The target is the archaeal signal recognition particle 54 kDa protein, possibly a single domain of it.

Target sequence: MVKDDQLEQQEERMERWRYVIQSMTKEEKADPDIINASRVKRIARGSGWPEHEVKELLKAYKNSKTMMKASKGRQLQGMLRKMGL

Starting nanobody sequence: QVQLQESGGGLVQAGGSLRLSCAASGSISIGGLSGWYRQAPGKEREFVAAITYRGDTAYADSVKGRFTISRDNAKNTVYLQMNSLKPEDTAVYYCAVLTLRPPPDLYWGQGTQVTVSS

Co-folded model of the target and the binder:
């Protein structure tokens, strides 16, 4: 059982990450490894969030893509989307 | 340093049951996304089951209705209950944890062997 404040923090974080993902190009979403420092700055400006938050999302996003490589089902993809990834 | 420790694997006859455990060290919170993957000899690693911090679950089609993923937040442990085991379930089972706390990271266990004999 997750405490209510931990759940609220995760939901707030996922909303912030949605804006960051919306500021990424199709190519960046498909291959986050191409995102250099210049692209981080552009994404931060486009999302309205600091570069630090963008970098944290990108690490989580890369890790979610790694988990997806071993999955062919749409259920895990749906779960990651609900988590903002 | 051992970050994720799987246990509960072993040899079981077809139709039997096993319960896998994945205990995360206290520095790793399972409160993000936790899951199980498996890899049989000569095959690529495949997804088995996952559970989110909210308790939402997902399963590979091949295990739906037979396997149940769960977690115990107080023990920082993720479980996989495997019922009605088939020889096709024979594989090394890996625990995976995606943390969402800064810094977010993806952790893998070393794996536990599950062998289902006919």
């Amino acid at each position: 059982m997750v405490k209510d404040d931990q759940l609220e923090q995760q939901e707030e974080r996922m909303e912030r990450w949605r804006y960051v993902i919306q500021s990424m190009t199709k190519e960046e979403k498909a291959d986050p490894d191409i995102i250099n420092a210049s692209r981080v700055k552009r994404i931060a400006r486009g999302s309205g969030w600091p570069e630090h938050e963008v970098k944290e999302l990108l690490k989580a996003y890369k890790n979610s893509k790694t988990m997806m490589k071993a999955s062919k089902g749409r259920q895990l993809q749906g779960m990651l989307r609900k988590m903002g990834l | 340093q051992v970050q994720l420790q799987e246990s509960g694997g072993g040899l079981v006859q077809a139709g039997g049951s096993l319960r896998l455990s994945c205990a995360a060290s206290g520095s790793i919170s399972i409160g993000g996304l936790s899951g199980w993957y498996r890899q049989a000899p000569g095959k690529e690693r495949e997804f088995v089951a996952a559970i989110t911090y909210r308790g939402d679950t997902a399963y590979a089609d091949s295990v739906k209705g037979r396997f149940t993923i769960s977690r115990d937040n107080a023990k920082n442990t993720v479980y996989l209950q495997m019922n009605s085991l088939k020889p096709e379930d024979t594989a090394v089972y890996y625990c995976a944890v995606l943390t969402l706390r800064p810094p977010p990271d993806l952790y893998w266990g070393q794996g536990t062997q599950v062998t289902v004999s006919s």

All structures and binding outcomes here are computed predictions, with no experiments behind them.

## Mutant 1: position 101

Computationally, the binder carrying R to S at position 101 binds comparably to the starting design, which remains the baseline. In CDR3, arginine only grazes target Q6, and serine only grazes target Q10 and R13, so neither seems to contribute much here. Binder Y59 also loses its backbone hydrogen bond to target Q75.

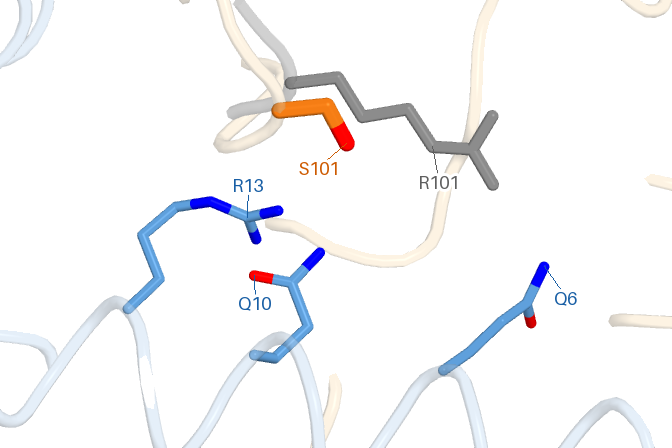
R to S at position 101, with the old side chain gray, the new one orange, and target Q6, Q10 and R13 blue. Dashes in these pictures mark polar contacts in a single prediction; some don't hold up in repeat predictions, and the text doesn't count them.

## Mutant 2: position 105

For D to N at position 105, predicted affinity holds steady, and the baseline stays. This CDR3 residue trades a salt bridge with target K59 for a hydrogen bond, suggesting that a neutral polar partner can serve that lysine about as well.

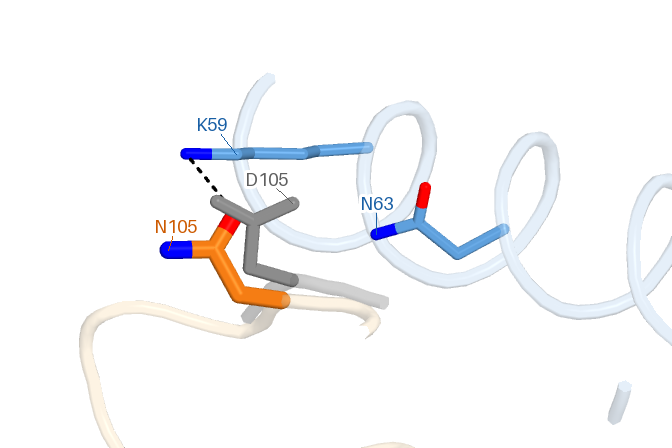
D to N at position 105, beside target K59 and N63.

## Mutant 3: position 58

Carrying A to Y at position 58, the binder is impaired in predicted binding. The CDR2 alanine sits against target Q75 and M79, whereas the mutant has no reliable placement. The aromatic ring may be too bulky for this spot.

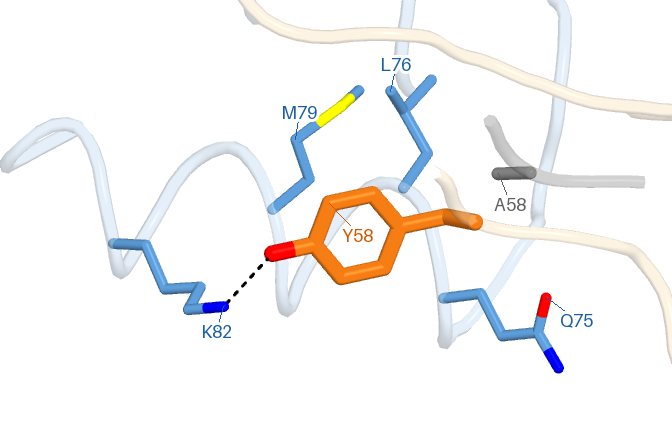
A to Y at position 58, with target Q75, L76, M79 and K82.

## Mutant 4: position 106

With L to T at position 106, computed binding compares unfavorably with the baseline. The CDR3 leucine rests on target N63, T66 and M67. The mutant's binding mode is uncertain, but a shorter, more polar threonine probably covers that patch less well.

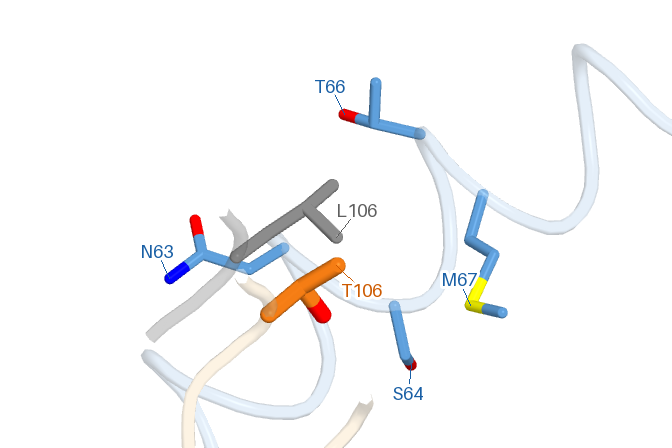
L to T at position 106, near target N63, S64, T66 and M67.

## Mutant 5: positions 98, 105 and 106

For L to E at position 98, D to E at position 105 and L to N at position 106, predicted affinity declines. In the baseline, both CDR3 leucines contact target N63 and M67, while binder D105 pairs with target K59. No dependable complex emerges for the mutant. Polar groups around the methionine are a plausible cause, though no swap is isolated.

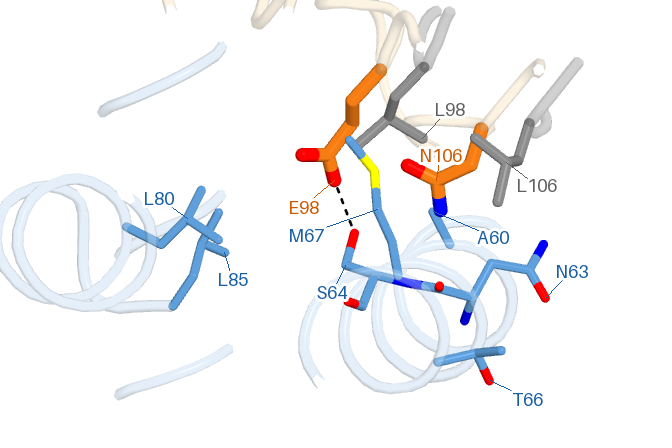
L to E at position 98 and L to N at position 106, with target A60, N63, S64, T66, M67, L80 and L85.

## Mutant 6: position 106

Carrying L to S at position 106, the binder is predicted to bind more weakly. Its placement is unresolved, but serine, like threonine, presumably lacks the nonpolar surface that leucine lays against target T66 and M67.

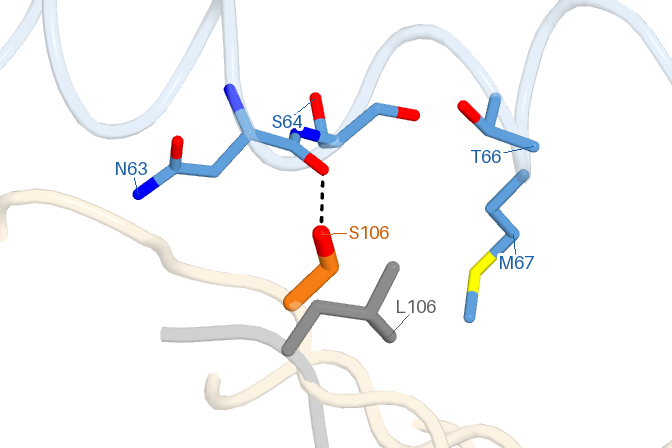
L to S at position 106, near target N63, S64, T66 and M67.

## Mutant 7: positions 56, 98 and 100

With D to G at position 56, L to H at position 98 and L to I at position 100, modelled binding falls below the baseline. D56 in CDR2 only brushes target M79. The binder's leucines are more involved, L98 with target N63, S64 and M67, and L100 with target Q10, W17 and M83. That makes those swaps likelier suspects, but the mutant gives no trustworthy structure and the effects cannot be separated.

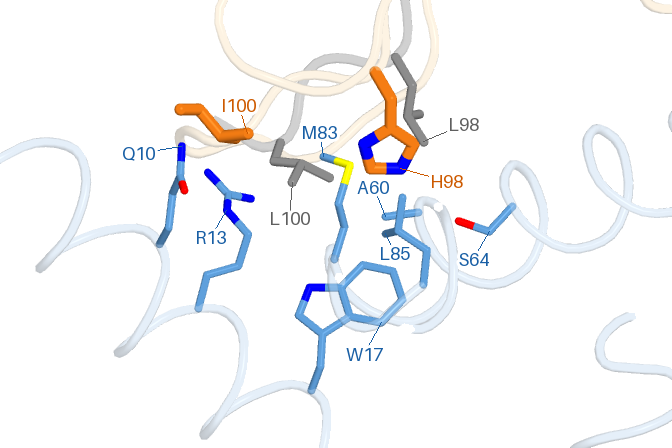
L to I at position 100 and L to H at position 98, with target Q10, R13, W17, A60, S64, M83 and L85.

## Mutant 8: positions 58, 101 and 103

For A to V at position 58, R to S at position 101 and P to G at position 103, predicted affinity improves, and all three swaps enter the baseline. Valine keeps alanine's contacts with target Q75 and M79, offering more nonpolar surface without tyrosine's bulk. In CDR3, S101 lies against target Q9 and R13, and G103 makes a backbone hydrogen bond to that arginine, where proline had no stable contact. Binder Y53 also gains contact with target E11, and binder L100 with target M14.

Glycine may let the loop settle against the helix. The serine swap was neutral alone, so the gain probably involves the other swaps or the combination.

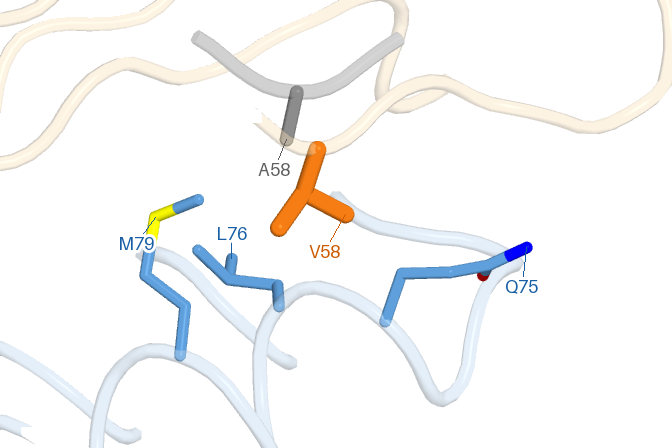
A to V at position 58, beside target Q75, L76 and M79.

## Mutant 9: position 29

Carrying S to D at position 29, the binder loses predicted affinity. The CDR1 serine sits against target Q6, and the mutant cannot be placed with confidence. One possibility is that aspartate must shed water here without a compensating positive partner.

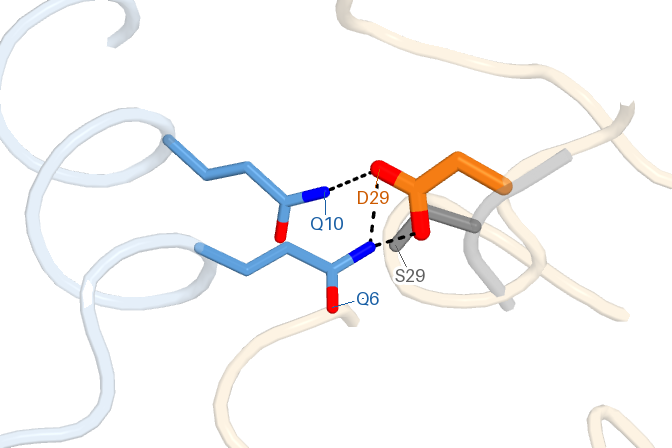
S to D at position 29, near target Q6 and Q10.

## Mutant 10: position 104

Computationally, P to A at position 104 compares favorably with the baseline and is carried forward. The CDR3 proline contacts target W17, E56, K59 and A60, with backbone hydrogen bonds to target K59 and N63. Alanine packs only against target A60, and its backbone bonds to target E56 and N63. Unlike proline, alanine has a backbone NH to donate, which may explain the gain.

Nearby, the backbone bond to target R13 shifts from binder G103 to P102, and binder S101 eases off target Q9.

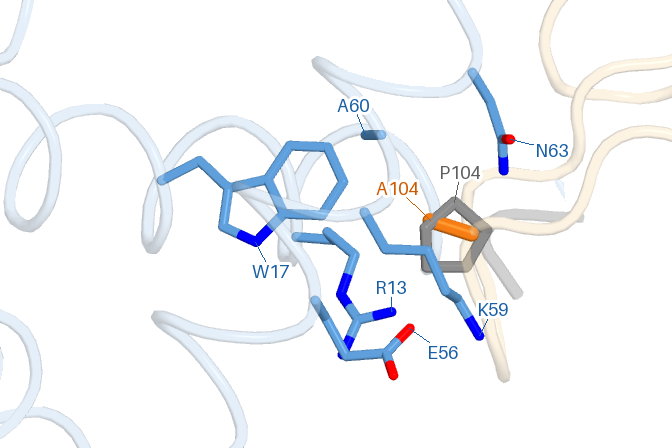
P to A at position 104, with target R13, W17, E56, K59, A60 and N63.

## Mutant 11: position 98

For L to I at position 98, computed affinity drops. Both CDR3 side chains contact target N63, S64 and M67. Binder S101 gains a hydrogen bond to target Q9, while binder Y53 loses contact with target L7. These contacts do not clearly explain the result, though isoleucine's branching near the backbone may fit less well.

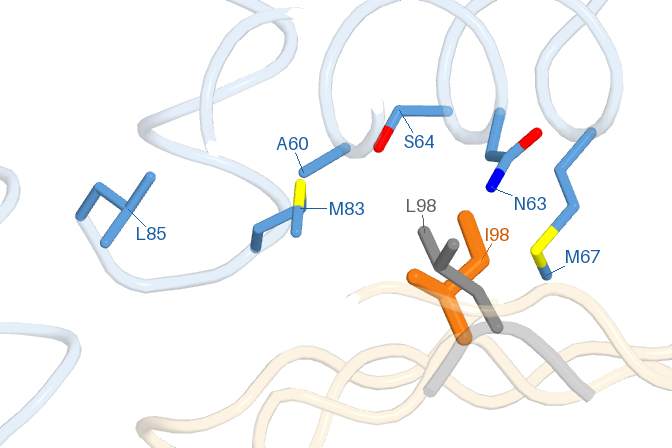
L to I at position 98, with target A60, N63, S64, M67, M83 and L85.

## Mutant 12: position 52

Carrying T to S at position 52, the binder is improved in predicted binding and becomes the baseline. Removing a methyl group from this CDR2 residue preserves contact with target M79 but gives up target M83, and binder L98 loses target S64. Relief of crowding is conceivable, but the contacts alone do not account for the gain.

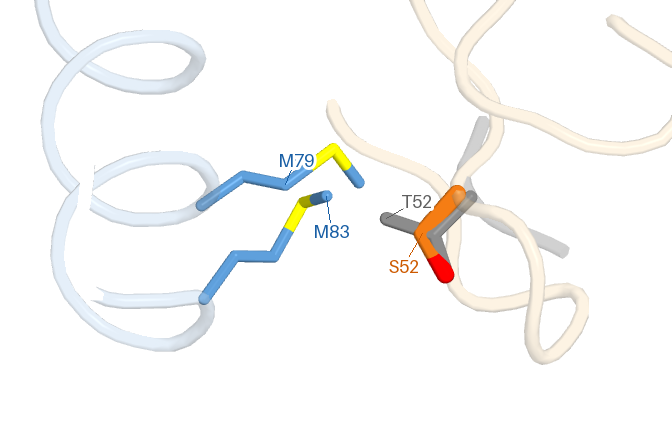
T to S at position 52, beside target M79 and M83.

## Mutant 13: position 105

With D to Q at position 105, modelled binding compares unfavorably with the baseline. The salt bridge to target K59 disappears, and glutamine only skims target K59 and N63. Binder A104 gains packing against that lysine but loses its backbone bond to target N63. Since asparagine was tolerated in the starting design, the extra length seems a likelier problem than the missing charge alone.

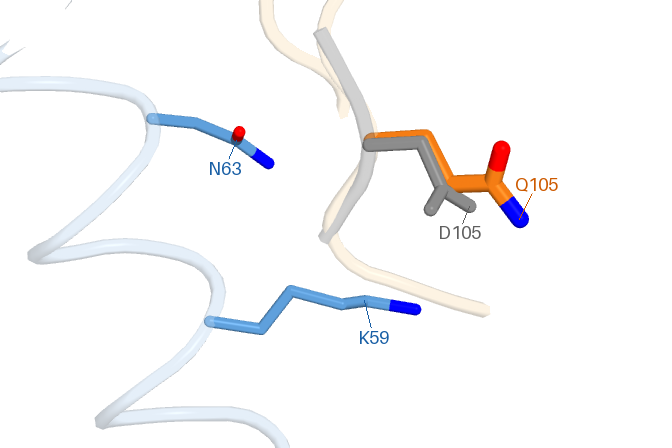
D to Q at position 105, beside target K59 and N63.

## Mutant 14: positions 54, 101 and 106

For R to P at position 54, S to G at position 101 and L to F at position 106, predicted affinity falls sharply. No reliable binding mode is found. Proline cannot keep the CDR2 arginine's salt bridge with target E11, glycine may loosen CDR3 at a lightly contacting position, and phenylalanine may crowd target N63, T66 and M67, where leucine fits. Any of these could contribute.

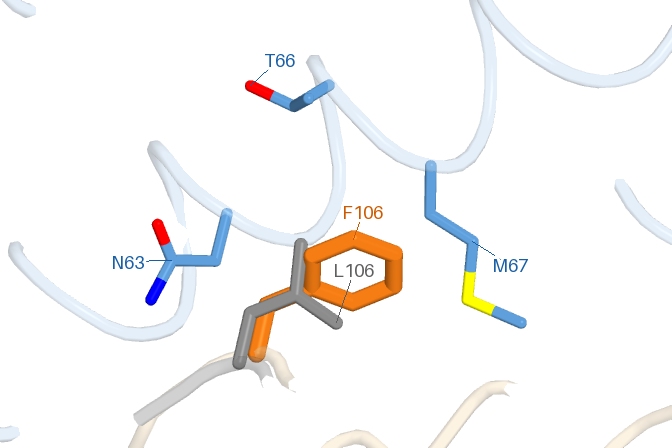
L to F at position 106, near target N63, T66 and M67.

## Mutant 15: positions 29, 59 and 106

Carrying S to K at position 29, Y to R at position 59 and L to V at position 106, the binder is expected to bind less well. The CDR1 lysine engages target Q6 more than serine did, while position 59 in CDR2 still only brushes target Q75. Valine keeps target N63 and M67 but no longer reaches T66. Binder L33 and L98 pick up target M83 and S64, respectively. Valine's shorter reach fits the earlier losses at position 106, although it is not tested alone.

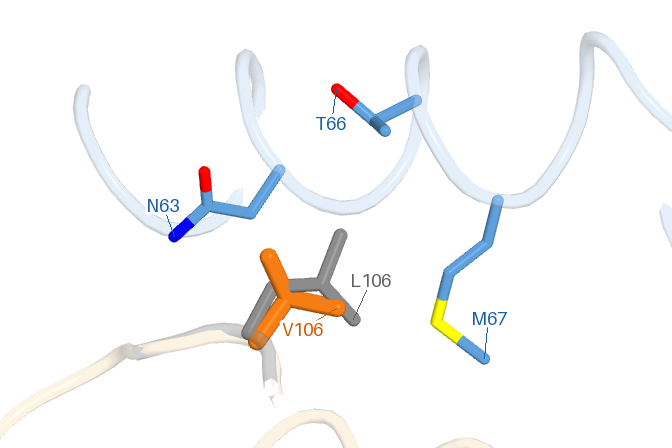
L to V at position 106, near target N63, T66 and M67.

## Mutant 16: position 100

Computationally, L to T at position 100 binds less favorably than the baseline. This CDR3 residue retains its backbone bond to target R13 and its contacts with target M14 and W17. It trades packing against target Q10 for a hydrogen bond and loses target M83, which binder L33 now touches. The polar bond apparently does not replace leucine's hydrophobic reach.

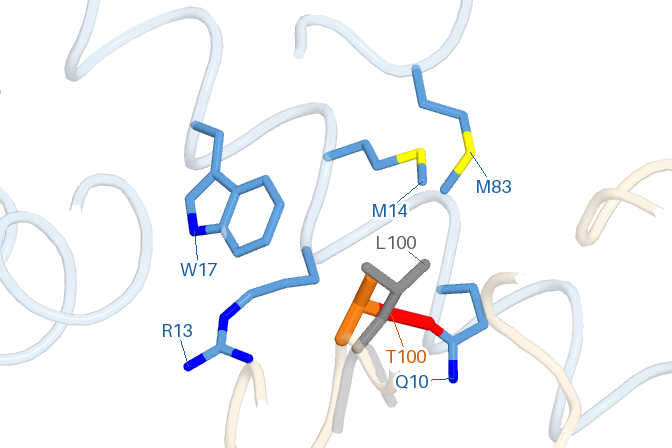
L to T at position 100, with target Q10, R13, M14, W17 and M83.

## What the predictions favor

The best design is mutant 12: QVQLQESGGGLVQAGGSLRLSCAASGSISIGGLSGWYRQAPGKEREFVAAISYRGDTVYADSVKGRFTISRDNAKNTVYLQMNSLKPEDTAVYYCAVLTLSPGADLYWGQGTQVTVSS

It carries T to S at position 52, A to V at position 58, R to S at position 101, P to G at position 103 and P to A at position 104. Its predicted binding is far better than the starting design's, with moderate confidence in the modelled interface.

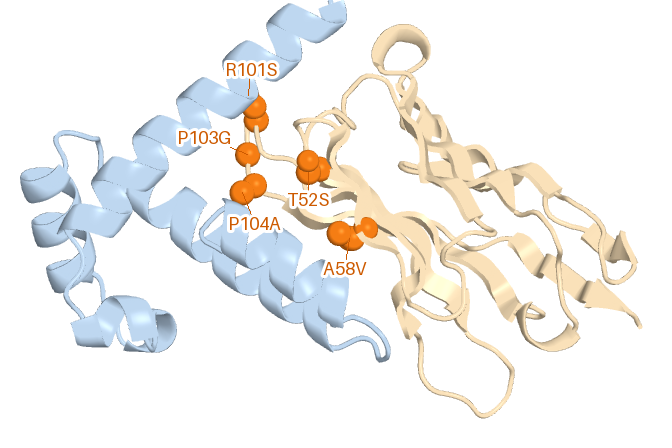
The final complex, with the target pale blue, the binder pale orange and the changed side chains as orange spheres.

The predictions favor hydrophobic cover for the target's methionines. Binder L98 and L106 cover target M67, while binder L100 spans target M14, W17 and M83, and leucine beats every single swap tried at these positions. Binder L33, Y37, F47 and Y53 add packing, and the framework backbone bonds to target S71, though these contacts were never probed by swaps.

Around that core, the favored binder has R54 paired with target E11 and a short polar partner at position 105, aspartate or possibly asparagine, for target K59. Small residues suit binder positions 52 and 58, and also 101, 103 and 104, in a stretch of CDR3 whose backbone bonds to target R13, E56 and N63.

On the binder, the predictions argue against tyrosine at 58, aspartate at 29, glutamine at 105, isoleucine at 98, and small polar replacements for the leucines at 100 and 106.